Researcher: How does a helical binder hold a site made largely of strands and loops, where aromatic rings that favor burial lie beside backbone groups that need hydrogen bonds? The target is a YolD-like family protein from Flavobacteriaceae.

Target sequence: MTTTFKPIEKEAIADLIFPVTDVLTDKHEILQRKQDLERAMVIGNTEHVKIEIFFEDDKEQYVTNTTVWAVTPEHIVLKKGVTIPIKRIYRII

Starting 70-residue minibinder: NHLSEEQLYQIASLRAKEEVERFLREEAEGAAAGGDPRASRRRKRRAQRAVQRIQDEYERLIEEARRRNQ

Predicted complex (target, then binder):
Amino acid sequence: MTTTFKPIEKEAIADLIFPVTDVLTDKHEILQRKQDLERAMVIGNTEHVKIEIFFEDDKEQYVTNTTVWAVTPEHIVLKKGVTIPIKRIYRII
Amino acid sequence: NHLSEEQLYQIASLRAKEEVERFLREEAEGAAAGGDPRASRRRKRRAQRAVQRIQDEYERLIEEARRRNQ
Repeated sequence: MTTTFKPIEKEAIADLIFPVTDVLTDKHEILQRKQDLERAMVIGNTEHVKIEIFFEDDKEQYVTNTTVWAVTPEHIVLKKGVTIPIKRIYRII
Repeated sequence: NHLSEEQLYQIASLRAKEEVERFLREEAEGAAAGGDPRASRRRKRRAQRAVQRIQDEYERLIEEARRRNQ
């Protein structure tokens, strides 16, 4: 449990390349991730609270501190039109 | 006749989701046609700008709605 997530600004996320694989394998964690993201979207839309999003591209693990603006079936949408595939997200805080 | 802040977020979210779905379809079509990286980058940038324009438009409308709901 000593994996370090590298901070990244949302503007740089647009340049990342994401594999199609899910970083999670446990079905309970996968369900919880989706529910957490949907809750974060509601809180972000009403309270404008930033959260930490832990995710991975094809090379490195990252953390970004921002709001979740929208959740689609396959992606979350951040401000400035930036998206992250849900399958690449480990957790949010 | 004035939309609430919550209704505005819902509409903006639906429009943004539609743009993301459009992008995904165009990427799939581009991959089937050969997967040109330059074309993929152009589609990604276009989609990102389209979503950002929606976000900017609705942020202004939401700000106005907040002032009405003092």

Modeller: It has to cover nonpolar surface while compensating polar groups for the water they lose. All structures and outcomes here come from computation, not measurement. Each mutant is compared with the parent sequence, meaning the best design so far.

Researcher: What happens to affinity when the binder takes Y to S at position 9?

Modeller: Predicted affinity falls. Y9, on the binder's first helix, rests against target N45, whereas the mutant has no reliable placement. Serine probably cannot fill the space the ring occupies.

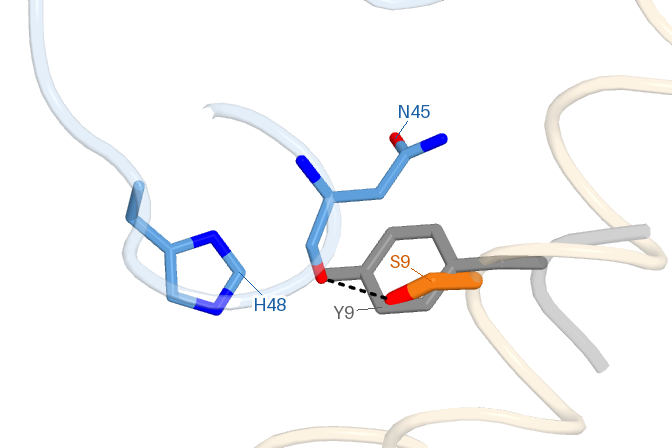
Y to S at binder position 9, with the old side chain gray, the new one orange, and target N45 and H48 blue. In every panel, a dashed line is a polar contact in that particular model; the text counts only contacts that most of the models share.

Researcher: With Q to V at position 48 and E to M at position 59, would the binder lose grip?

Modeller: Yes, its predicted grip loosens greatly. On the second helix, Q48 hydrogen-bonds to the backbone of target K80, and E59 grazes target K79. Neither new side chain offers that polar chemistry, and no dependable complex emerges, but their effects cannot be separated.

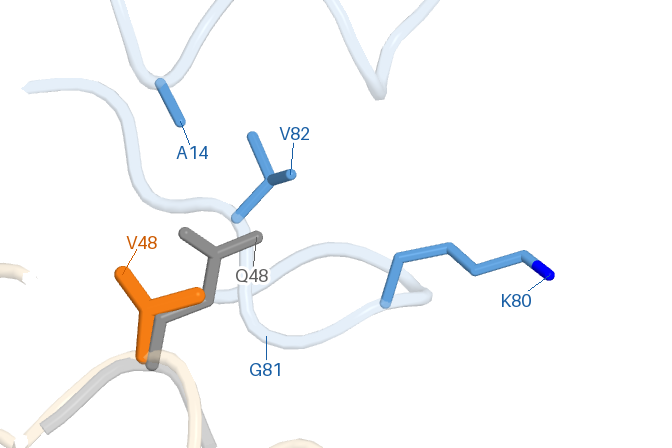
Q to V at position 48, with target A14, K80, G81 and V82.

Researcher: Is Q to W at position 55 likely to gain or lose affinity?

Modeller: A large loss is predicted. Binder Q55 lies against target W69 and K79 and hydrogen-bonds to the backbone of L78, K80 and G81. With tryptophan the binding mode is uncertain, plausibly because its bulky ring cannot reproduce the amide's bonds.

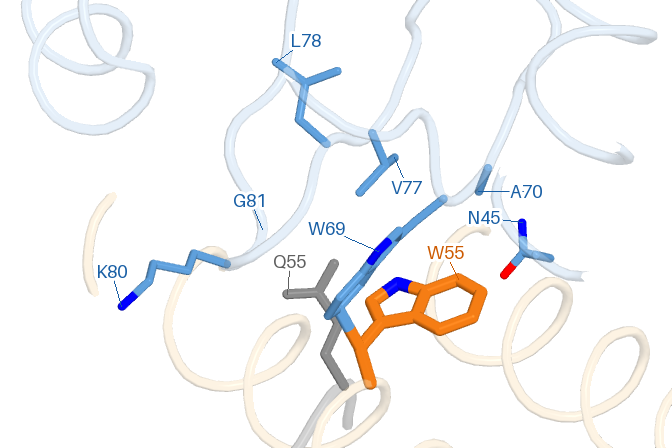
Q to W at position 55, with target W69, L78, K80 and G81.

Researcher: Label E to A at position 59 as gain, loss or neutral for binding.

Modeller: A predicted loss. Binder E59 only brushes target K79, yet the mutant cannot be placed with confidence. Charge attraction may matter, though so faint a contact hardly explains the result.

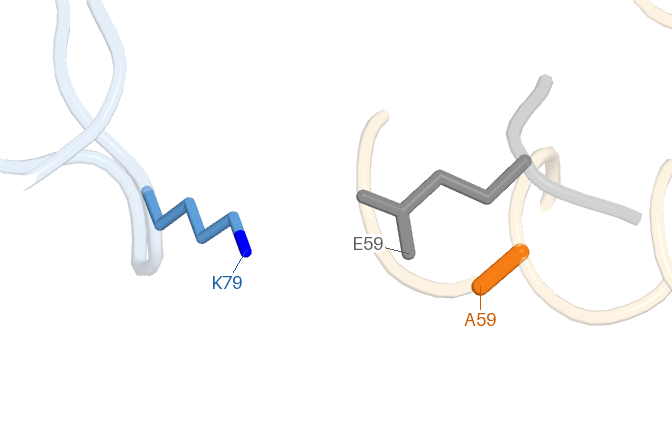
E to A at position 59, with target K79.

Researcher: What does Y to T at position 58 do to affinity?

Modeller: Predicted affinity rises sharply, and this mutant becomes the parent sequence. Y58, on the binder's second helix, has no consistent target contact, while threonine settles against target W69. The smaller side chain may let the helix fit more closely around that ring.

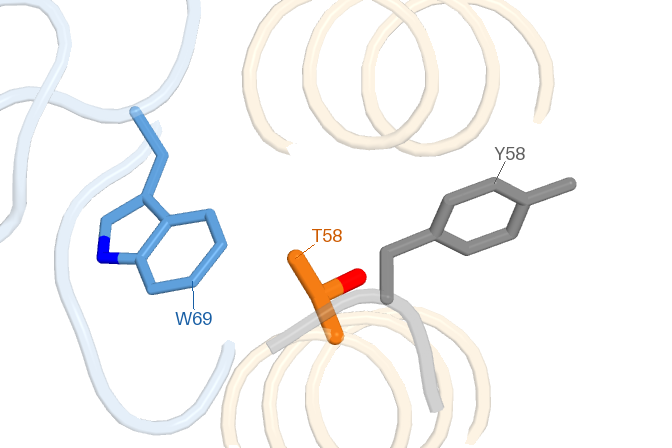
Y to T at position 58, with target W69.

Researcher: Would K to D at position 17, with R to P at position 66, loosen the grip?

Modeller: Yes, the modelled grip is far looser. Binder residue 17 still meets target T72, but residue 66 loses its light touch on target H48. Binder S13 loses a hydrogen bond to the target's W69 backbone, V20 leaves target T72, and E59 trades packing against W69 for a hydrogen bond. Charge reversal and proline's tendency to break helices could both contribute.

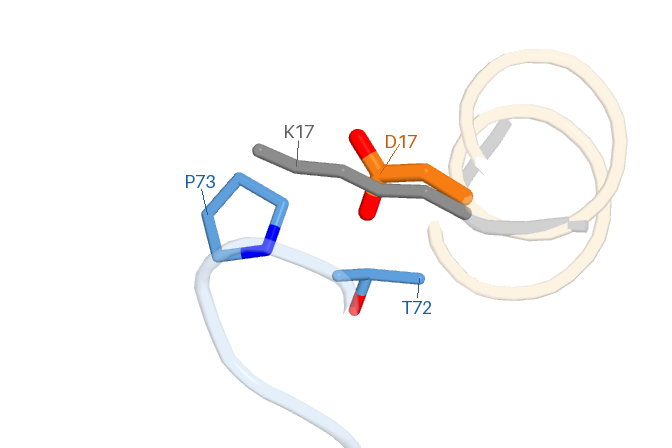
K to D at position 17, with target T72 and P73 and the old binder laid onto the new pose.

Researcher: Assess S to D at position 13 together with L to Y at position 24.

Modeller: It is expected to lose much affinity. In the parent sequence, S13 bonds to the target's W69 backbone and L24 leans on target H75. The mutant finds no convincing pose. Either larger side chain might crowd the interface, and aspartate is costly to bury.

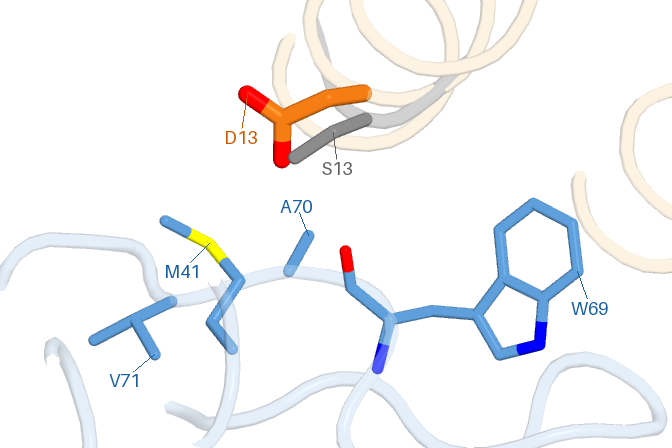
S to D at position 13, with target M41, W69, A70 and V71.

Researcher: Gain, loss or neutral for Y to F at position 9 plus Q to V at position 55?

Modeller: A large predicted loss, with no trustworthy pose. Phenylalanine retains the ring that meets target N45 and W69, but valine's side chain cannot make Q55's hydrogen bonds. That suggests position 55 is responsible, although this pair does not isolate it.

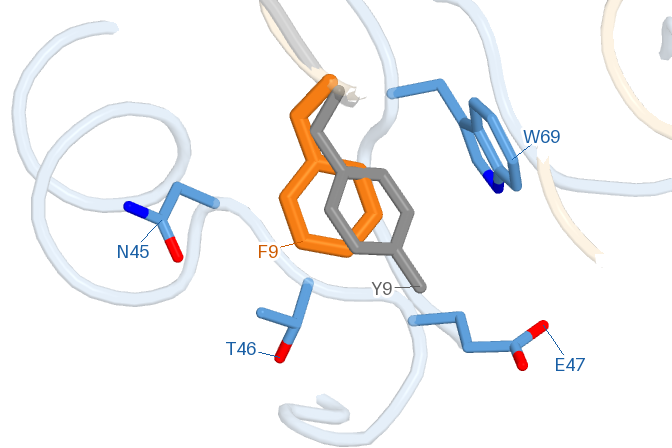
Y to F at position 9, with target N45, T46, E47 and W69 and the mutant laid onto the earlier design's pose.

Researcher: What happens to affinity with Y to F at position 9 and F to W at position 23?

Modeller: Computed affinity rises, and both mutations join T58 in the parent sequence. Binder F9 keeps the contacts with target N45 and W69. W23 reaches target H75, where F23 has no lasting contact, and binder K17 picks up target A70. The larger ring plausibly adds useful packing, but neither mutation can take sole credit.

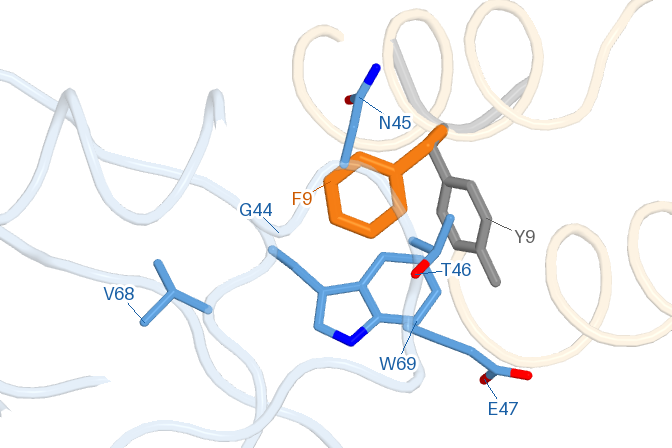
Y to F at position 9, with target G44 through E47, V68 and W69.

Researcher: Would the binder lose grip with E to R at position 6?

Modeller: No, its predicted grip stays about the same, and the parent sequence keeps E6. Contact shifts from target N45 to T46, suggesting that this spot early in the first helix accepts a long side chain of either charge.

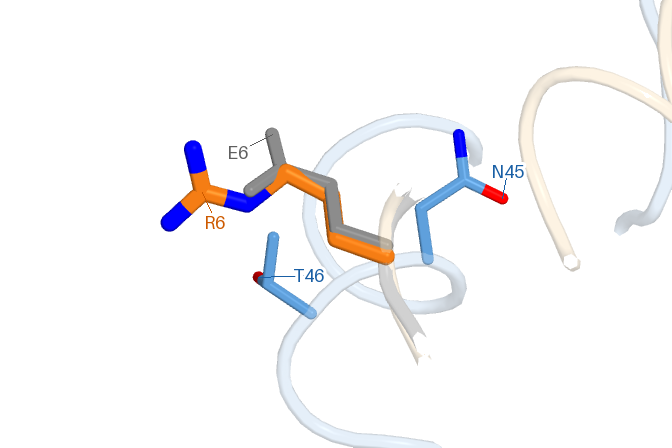
E to R at position 6, with target N45 and T46.

Researcher: Is Q to F at position 48 likely to gain or lose affinity?

Modeller: It is predicted to lose a great deal. Phenylalanine touches target A14, G81, V82 and T83, but gives up glutamine's hydrogen bond to the K80 backbone. Broader packing apparently fails to replace that bond.

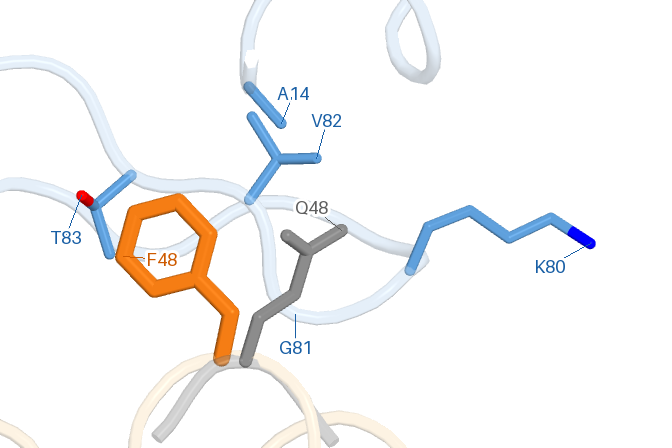
Q to F at position 48, with target A14 and K80 through T83.

Researcher: How would you label K to Q at position 17 with A to V at position 47?

Modeller: A large computed loss. Binder residue 17 keeps target T72 but loses A70, while binder L24 gains target E74. Neither alanine nor valine at 47 steadily touches the target. Lysine's reach or charge may matter, though valine could also weaken the second helix.

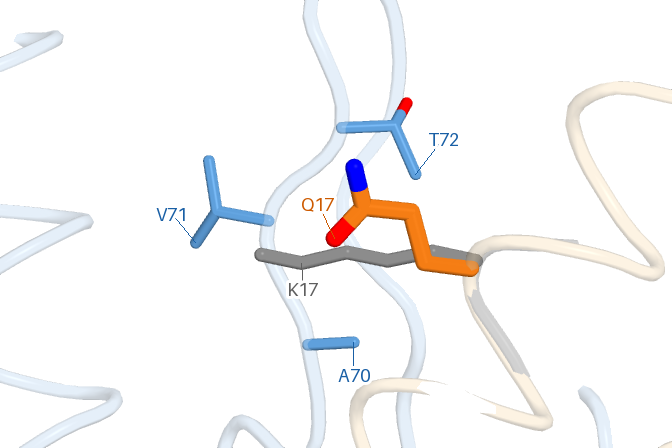
K to Q at position 17, with target A70, V71 and T72.

Researcher: How does affinity respond to S to Y at position 13 and E to V at position 59?

Modeller: Predicted affinity falls steeply. Tyrosine meets target M41 and A70, and bonds to the backbone of V71 instead of W69. Valine only skims target W69, losing glutamate's packing there and its salt bridge to target K79. Binder A12 and K17 also leave target W69 and A70, respectively. Either mutation could disturb the fit.

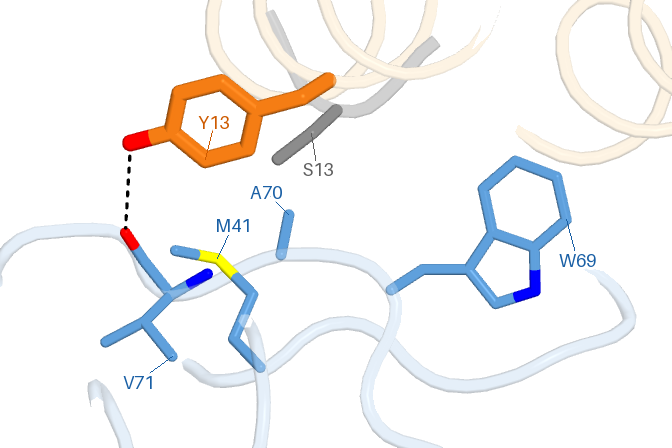
S to Y at position 13, with target M41, W69, A70 and V71.

Researcher: Would T to L at position 58 cost the binder grip?

Modeller: Yes, its modelled grip loosens. Leucine scarcely meets target W69, against which threonine sits. Binder A16 gains contact with W69, but S13 and E59 lose theirs, and K17 leaves target A70. As with tyrosine here, extra bulk seems to hinder seating.

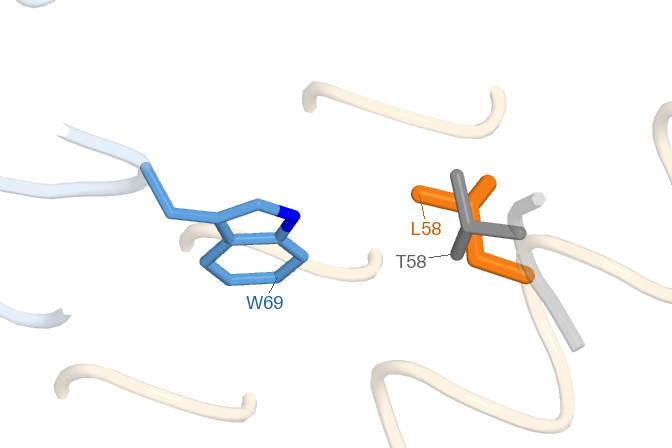
T to L at position 58, with target W69.

Researcher: Assess T to I at position 58 combined with R to L at position 66.

Modeller: A large affinity loss is expected. Binder T58 sits against target W69, and R66 lightly touches target T46 and H48, but the mutant's placement is unresolved. Isoleucine adds bulk and removes a hydroxyl, while leucine removes a charge. Either could be responsible.

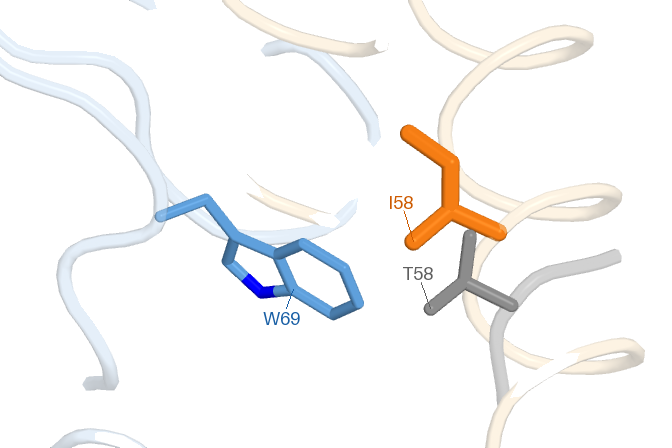
T to I at position 58, with target W69 and the mutant laid onto the earlier design's pose.

Researcher: Is L to Q at position 24 with V to Y at position 51 a gain, a loss or neutral?

Modeller: A large predicted loss. Binder L24 and V51 cover target H75 and G81, respectively, and the mutant has no clear binding mode. Glycine allows a close approach that tyrosine may obstruct, while glutamine may pack less well than leucine.

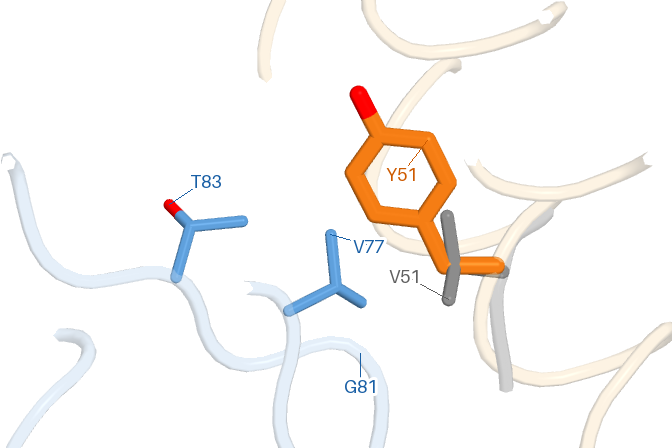
V to Y at position 51, with target V77, G81 and T83.

Researcher: What happens to affinity with K to D at position 17 alone?

Modeller: Predicted affinity falls sharply. Aspartate keeps target T72 but loses A70, and binder S13 and E59 lose their hold on target W69. This mutation is therefore unfavorable even without proline at 66, perhaps through shorter reach or reversed charge.

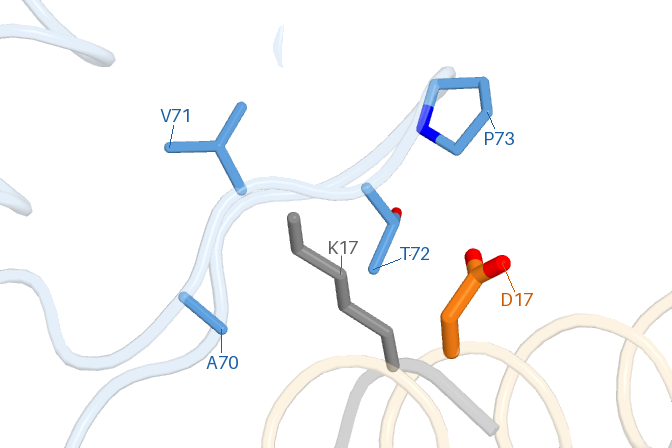
K to D at position 17, with target A70 through P73.

Researcher: Which design ranks best overall?

Modeller: The one carrying F9, W23 and T58. Its predicted binding is far better than the start's, and its interface is modelled with confidence.

Its sequence: NHLSEEQLFQIASLRAKEEVERWLREEAEGAAAGGDPRASRRRKRRAQRAVQRIQDETERLIEEARRRNQ

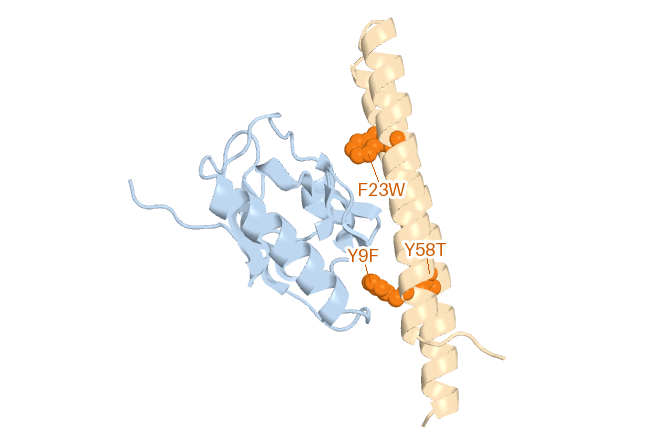
The final complex, with the target pale blue, the binder pale orange, and side chains that differ from the start as orange spheres.

Researcher: What does this target want from a binder?

Modeller: The predictions favor close packing around target W69, combined with hydrogen bonds to the target's backbone. Binder F9, A12, T58 and E59 gather around that tryptophan, with a compact residue preferred at 58 and glutamate at 59 also pairing with target K79. Glutamines at 48 and 55 bond to the target's L78 to G81 stretch, and a small serine at 13 bonds to its W69 backbone.

They also favor a long, positive lysine at binder position 17 beside target A70 and T72, and binder W23 and L24 against target H75. The evidence for S13, W23, L24 and V51 comes only from paired mutations. They disfavor replacing either glutamine with a nonpolar or aromatic residue, removing the ring at 9 or the glutamate at 59, putting aspartate at 17, and adding bulk at 58.